Designing a minibinder against a UPF0297 protein

The target is the UPF0297 protein SAMN04487771_101015 from Eubacteriales, or possibly one domain of it.

Target sequence: MGDIMDTQYFRAVQDQKKMEVADVIRQVYEALTEKGYNPINQLVGYIMSGDPTYITSYKSARSLIMKVERDEIVEELMKAYVETKLS

Its binding site spans helices and loops, mixing tyrosines with polar and charged side chains. The starting binder has 92 residues: SRELFLEWYNEVVERFGPELQNVSPEEFLEEIRRNWPGYPEAAERLQRIARLAIAAVRTGGDPAIMRELEREFDINPAAFEVIMEDLEAYFQ

Backbone model:
């Protein structure tokens, strides 16, 4: 009884996490662009330093990016690069 | 560059000079720590920058303090643009 509920709960959490990484990257990029920053410069600065000060608070972008790990961000970006450039 | 740093600093003074003159440094620095959970190194650096900015405003731009603040600016000028946004949010 509890095992079935726990499995469904864990699967929903994992699905939300995957959506969060891809959606976090997109939303942060859009927020930085809308505020007039160079989003690549700001994201590279954050990824290389671990300093979230590079990321605007606009539309909660800083809070969003702080909820995912930087290695998860890099992995997602590398998957996209492999899928689009190395096929 | 020194020109970009002075533009940033002059804007800080113009927009937030009175607030930085009157802020409790202890409360301001503690708010920084609370907003960077899990990022203690970034929080500590931002606290150092905040201390320098407060001291610079309160001393009318003491050259030694301004030199220290410019060094921090030159490490990552891109982050300082966002610091301006953060100051506006804190003092509203």
């Amino acid at each position: 009884m509890g095992d079935i509920m726990d499995t469904q709960y864990f699967r929903a959490v994992q699905d939300q996490k995957k959506m969060e990484v891809a959606d976090v990257i997109r939303q942060v990029y859009e927020a930085l662009t809308e505020k007039g920053y160079n989003p690549i410069n700001q994201l590279v600065g954050y990824i290389m330093s671990g300093d979230p000060t590079y990321i605007t608070s606009y539309k909660s972008a800083r809070s969003l990016i702080m909820k995912v790990e930087r290695d998860e961000i890099v992995e997602e970006l590398m998957k996209a690069y492999v899928e689009t450039k190395l096929s | 560059s020194r020109e970009l740093f002075l533009e940033w600093y002059n804007e800080v003074v113009e927009r937030f000079g009175p607030e930085l003159q009157n802020v409790s440094p202890e409360e301001f620095l503690e708010e920084i720590r609370r907003n960077w959970p899990g990022y203690p190194e970034a929080a500590e650096r931002l606290q150092r920058i905040a201390r320098l900015a407060i001291a610079a405003v309160r001393t009318g731009g003491d050259p030694a303090i301004m030199r220290e603040l410019e060094r921090e600016f030159d490490i990552n000028p891109a982050a300082f643009e966002v610091i301006m946004e953060d100051l506006e949010a804190y003092f509203q």

Initially, the binder's fifth helix lays Ala78, Ala79 and Val82 against target Tyr54, while binder Trp36 and Tyr39 rest on target Pro52. All structures and outcomes here are computed predictions, untested by experiment. Each round mutates the parent, meaning the best binder so far.

1. Y39L, A79E and E81L replace a loop tyrosine touching target Gly50, Pro52 and Met66, and two helix 5 residues: an alanine against target Thr53 and Tyr54, and a glutamate against target Tyr37. The prediction is a large loss in affinity. No reliable binding pose emerges, perhaps partly because a charged side chain fits poorly in the alanine's space.

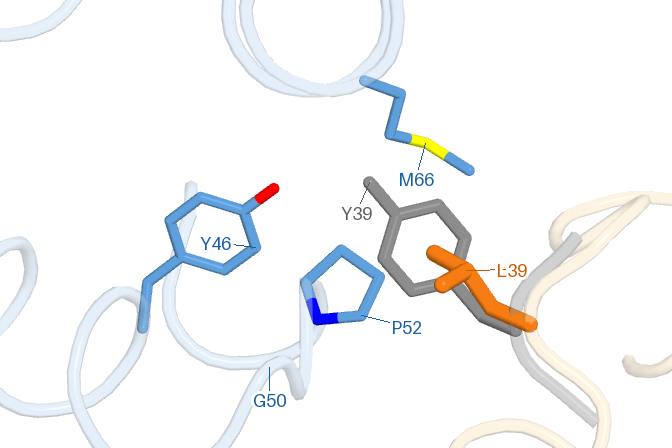
Y39L is overlaid on the parent's pose near target Tyr46, Gly50, Pro52 and Met66, with the old side chain gray, the new orange and target residues blue. In every panel, a dashed line is a polar contact in that particular model; the description keeps to bonds found in a majority of the models.

2. A53L enlarges a helix 3 residue with no stable target contact, and E81D shortens the glutamate lying against target Tyr37. Modelled engagement intensifies, and this becomes the parent. The binder shifts: Asp81 hydrogen-bonds to target Tyr37, Arg45 to target Tyr54, and Glu41 meets target Asp51. These gains may outweigh contacts lost at binder Ala78 and Ala79.

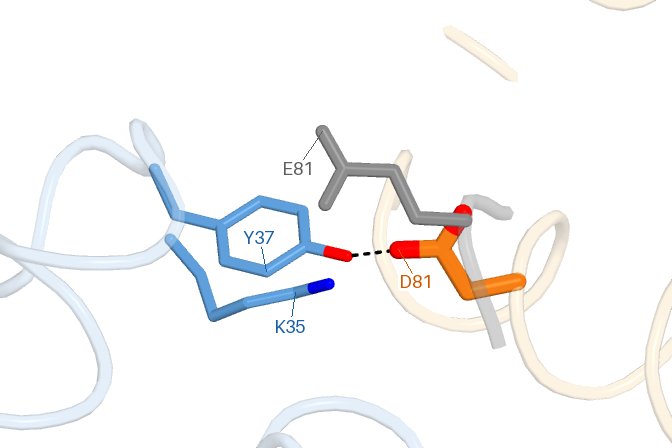
E81D appears beside target Lys35 and Tyr37, with the old binder overlaid on the new pose.

3. R45I removes the helix 3 arginine that pairs with target Asp51 and hydrogen-bonds to target Tyr54, while I75M alters a helix 4 residue grazing that tyrosine. This is likely a major setback. The variant cannot be placed confidently, plausibly because isoleucine cannot replace the salt bridge.

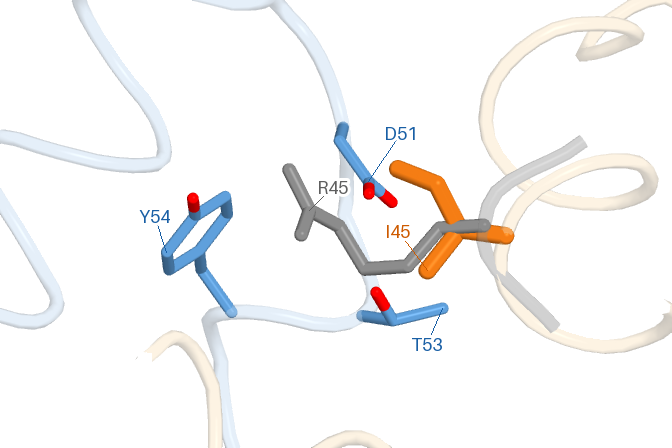
R45I is shown with target Asp51, Thr53 and Tyr54.

4. E41Q and R45L change two helix 3 partners of target Asp51. N76Y replaces a loop asparagine that hydrogen-bonds to target Gln42 and Thr53 and leans on Tyr54. Binding probably deteriorates sharply. Binder Tyr76 still touches target Tyr54, but Gln41 and Leu45 only brush the surface. New packing elsewhere apparently cannot repay the lost polar bonds.

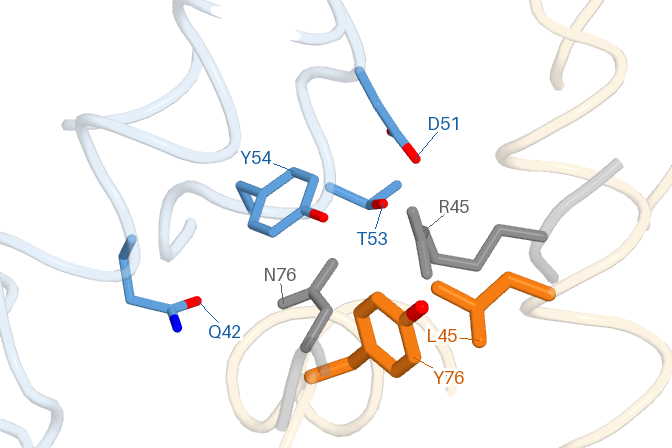
N76Y and R45L are shown with target Gln42, Asp51, Thr53 and Tyr54.

5. I49F and M84F put rings in helices 3 and 5, at positions without steady target contact. Computed affinity falls steeply. Neither ring engages the target, but the pose moves and binder Arg45 leaves target Tyr54. The extra bulk may disturb the binder's own packing.

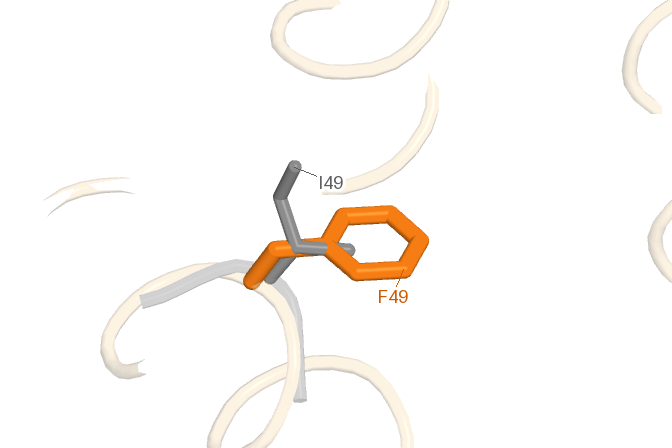
I49F is shown with the old binder overlaid on the new pose and no target residue nearby.

6. R45Y replaces the arginine paired with target Asp51. In helix 5, A78I enlarges an alanine against target Tyr37 and Tyr54, and V82Q replaces a valine on target Thr53. Predicted engagement wanes drastically. With no dependable pose to inspect, crowding, lost charge pairing and a weaker hydrophobic contact are all candidate causes.

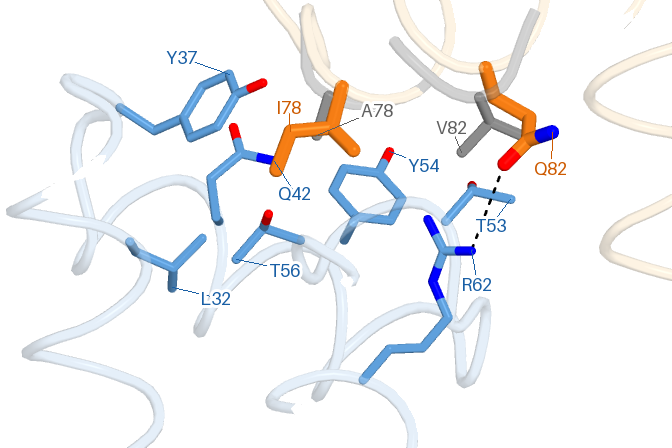
A78I and V82Q appear among target residues including Tyr37, Gln42, Thr53 and Tyr54.

7. L4A and E26D alter helix 1 and 2 residues lacking stable target contacts, while Y39N removes the ring on target Pro52 and Met66. The combination is likely a severe setback. No convincing complex forms, and since leucine at 39 also appeared in a poor variant, the ring may matter.

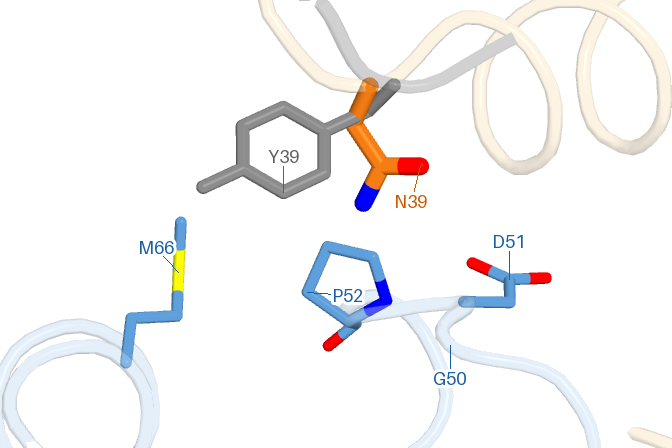
Y39N is overlaid on the parent's pose near target Gly50, Asp51, Pro52 and Met66.

8. E41D and R45L change the partners of target Asp51, and N76D puts an acid in place of the amide bonded to target Gln42 and Thr53. Binding probably deteriorates greatly. In a shifted pose, binder Asp76 bonds to target Tyr54 instead, while Asp41 and Leu45 disengage. As in round 4, losing the original polar anchors seems costly.

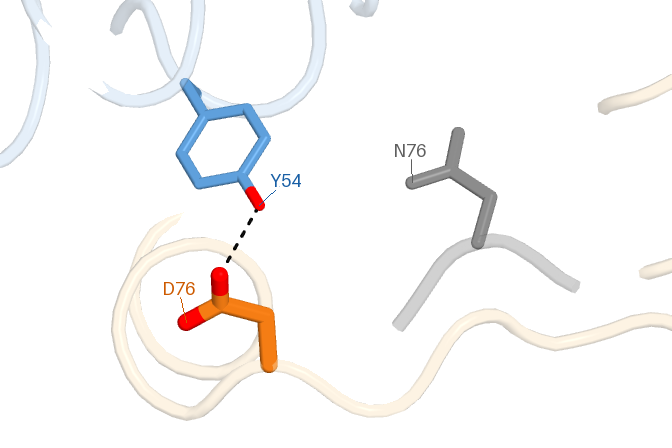
N76D appears beside target Tyr54, with the old binder overlaid on the new pose.

9. E3R reverses a noncontacting charge in helix 1, W36Y shrinks the helix 2 ring covering target Pro52, Thr53 and Arg62, and E41D shortens a neighbor of target Asp51. A large affinity loss is predicted. None of the new residues holds a target contact, suggesting that tyrosine lacks the reach of tryptophan here.

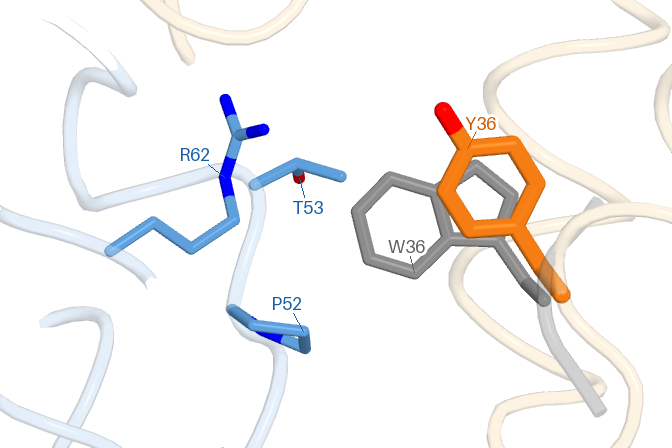
W36Y is shown with target Pro52, Thr53 and Arg62.

10. L29A in helix 2 and P37A in the following loop change residues without steady target contacts. D81E lengthens the acid bonded to target Tyr37, restoring the starting residue. Modelled engagement strengthens, and all three mutations carry forward. Binder Glu81 now hydrogen-bonds to target Tyr37, Thr56 and Ser57 and forms a salt bridge with target Lys35. Its extra carbon probably supplies the reach, although the starting glutamate lacked this network, so context seems to matter too.

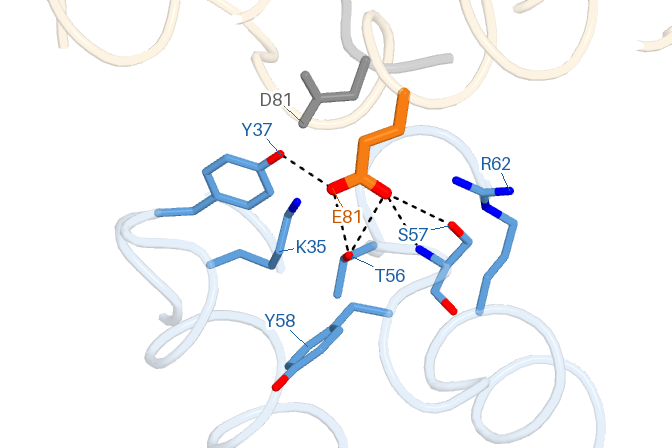
D81E is shown with target Lys35, Tyr37, Thr56, Ser57, Tyr58 and Arg62.

11. I75A trims a residue skimming target Gln42 and Tyr54, N76V removes the amide bonded to target Gln42 and Thr53, and E85D shortens a helix 5 acid linked to target Ser57 and Arg62. This is likely a setback. The backbone of binder Ala75 bonds to target Gln42, but Val76 keeps only its packing on target Tyr54, and Asp85 lets go. Lost polar bonds plausibly explain the decline.

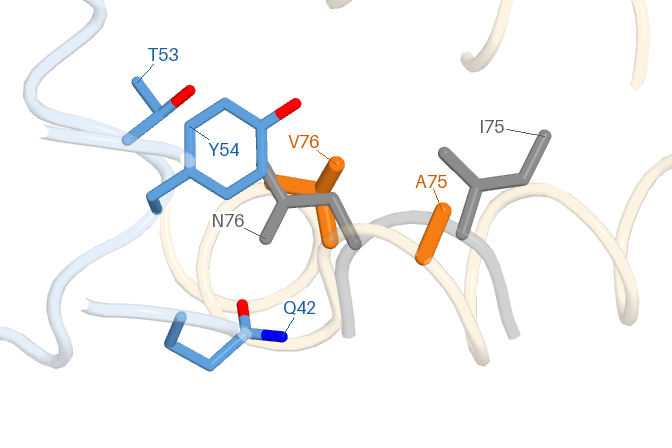
N76V and I75A are shown with target Gln42, Thr53 and Tyr54.

12. N76Q lengthens that same amide, and E81F replaces the glutamate bonded to target Lys35, Tyr37, Thr56 and Ser57. Binding probably weakens severely. The pose becomes uncertain. Phenylalanine cannot supply glutamate's hydrogen bonds, and glutamine may overshoot asparagine's partners.

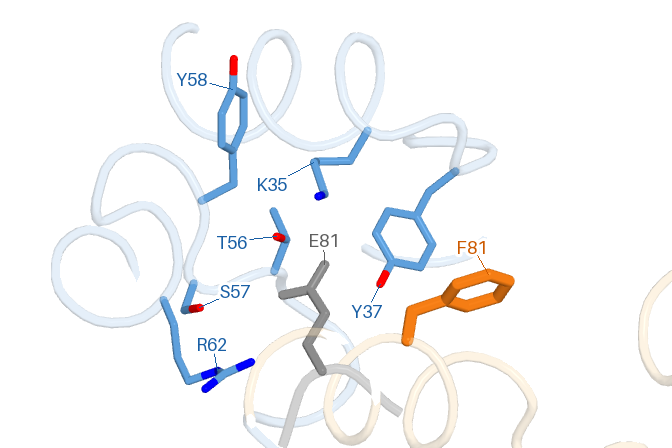
E81F is shown with target Lys35, Tyr37, Thr56, Ser57, Tyr58 and Arg62.

13. L53A restores the original helix 3 alanine and D86S removes a helix 5 charge, both at positions now without stable target contact. I75Q alters the residue skimming target Gln42 and Tyr54. The prediction is a gain in affinity, making this the parent. Binder Gln75 only grazes target Tyr54, while binder Leu46 settles onto target Thr53. These small contact changes do not clearly explain the gain.

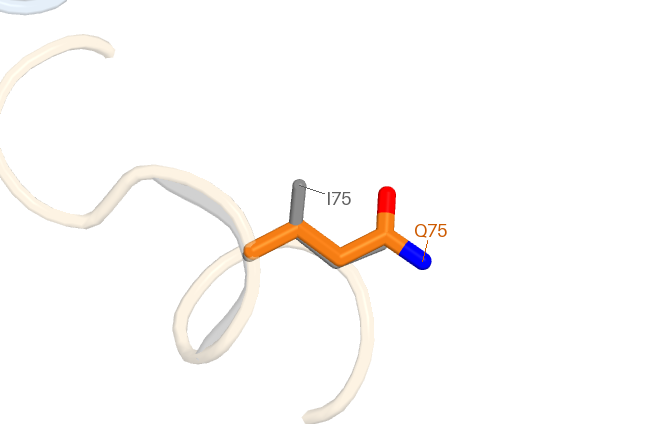
I75Q is shown with no target residue close enough to draw.

14. A42K enlarges a helix 3 alanine brushing target Asp51 and Thr53, A78Y enlarges the one against target Tyr37 and Tyr54, and E85Y replaces the partner of target Ser57 and Arg62. Computed engagement drops sharply. No trustworthy pose remains, possibly reflecting crowding and a missing salt bridge.

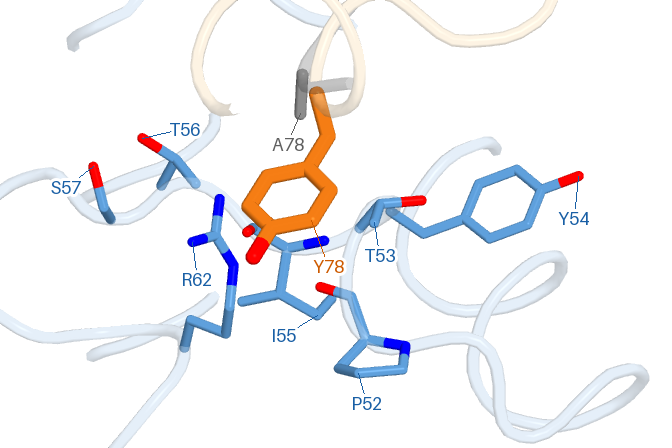
A78Y is overlaid on the parent's pose near target Pro52 through Ser57 and Arg62.

15. W8F, I49F and E70R change helices 1, 3 and 4 at positions with no lasting target contact. This is likely a step backward. The new residues make none either, but binder Pro77 loses target Gln42 and binder Ala78 loses target Tyr54, suggesting an indirect effect through the fold.

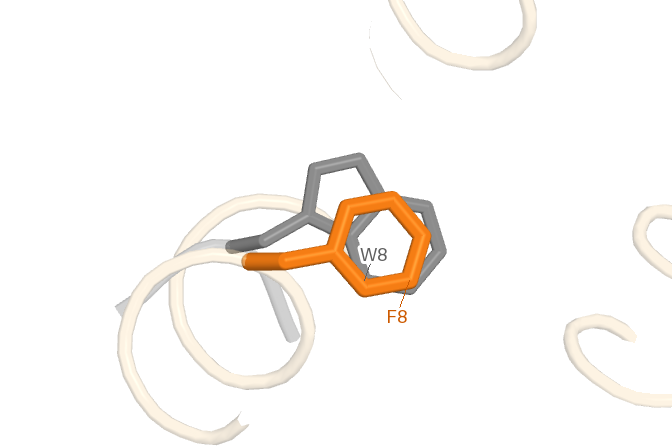
W8F is shown with no target residue nearby.

16. A42Y replaces the alanine near target Asp51 and Thr53, P77I the helix 5 proline against target Tyr37 and Gln42, and V82Q the valine on target Thr53. Binding probably deteriorates greatly. The binder finds no reliable placement, perhaps because these close-fitting positions cannot accommodate larger side chains.

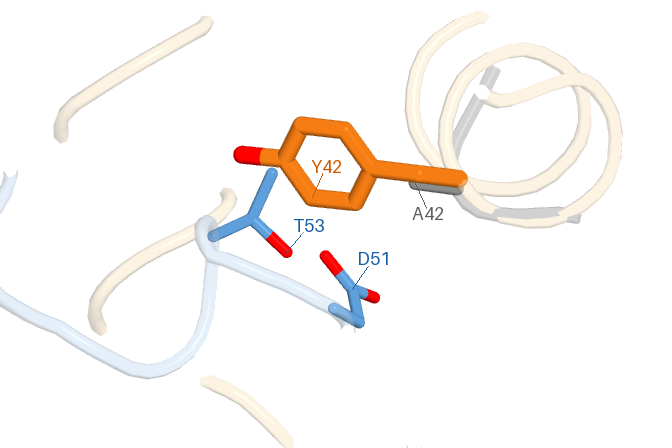
A42Y is overlaid on the parent's pose beside target Asp51 and Thr53.

The best design comes from round 13: SRELFLEWYNEVVERFGPELQNVSPEEFAEEIRRNWAGYPEAAERLQRIARLAIAAVRTGGDPAIMRELEREFDQNPAAFEVIMESLEAYFQ

It carries L29A, P37A, I75Q and D86S, both round 2 mutations having reverted. It is predicted to be far better than the start, with a confidently modelled interface. None of its four new side chains holds a steady target contact, so their contribution is probably indirect.

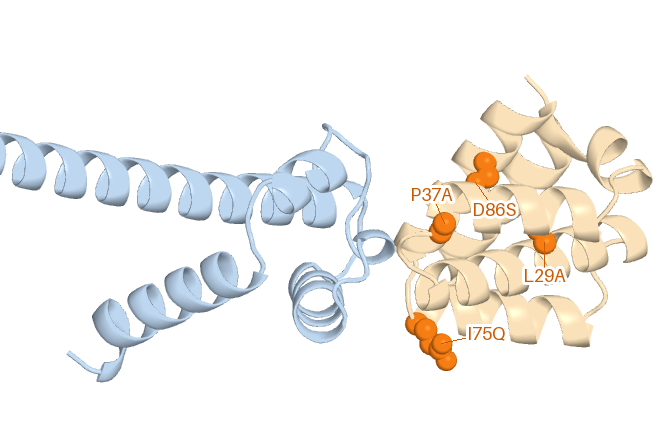
The final complex shows the target in pale blue, the binder in pale orange and side chains that differ from the start as orange spheres.

The predictions favor a compact patch of close packing surrounded by polar anchors. Binder Pro77, Ala78 and Val82 cover target Tyr37, Gln42, Thr53 and Tyr54, while binder Ala79 bonds backbone to backbone with target Thr53. Aromatic binder residues Trp36 and Tyr39 cover target Pro52, and binder Leu4 and Leu46 add hydrophobic contact.

The favored anchors are asparagine at 76 for target Gln42 and Thr53, arginine at 45 for target Asp51, and glutamates at 81 and 85. Both acids end up reaching target Ser57 and Arg62, with Glu81 also bonding to target Tyr37 and Thr56. The predictions disfavor removing these anchors, shrinking the rings at binder positions 36 and 39, or adding bulk at 42, 49, 77 to 79 and 82. Because every round combines mutations, each single-position preference remains an inference.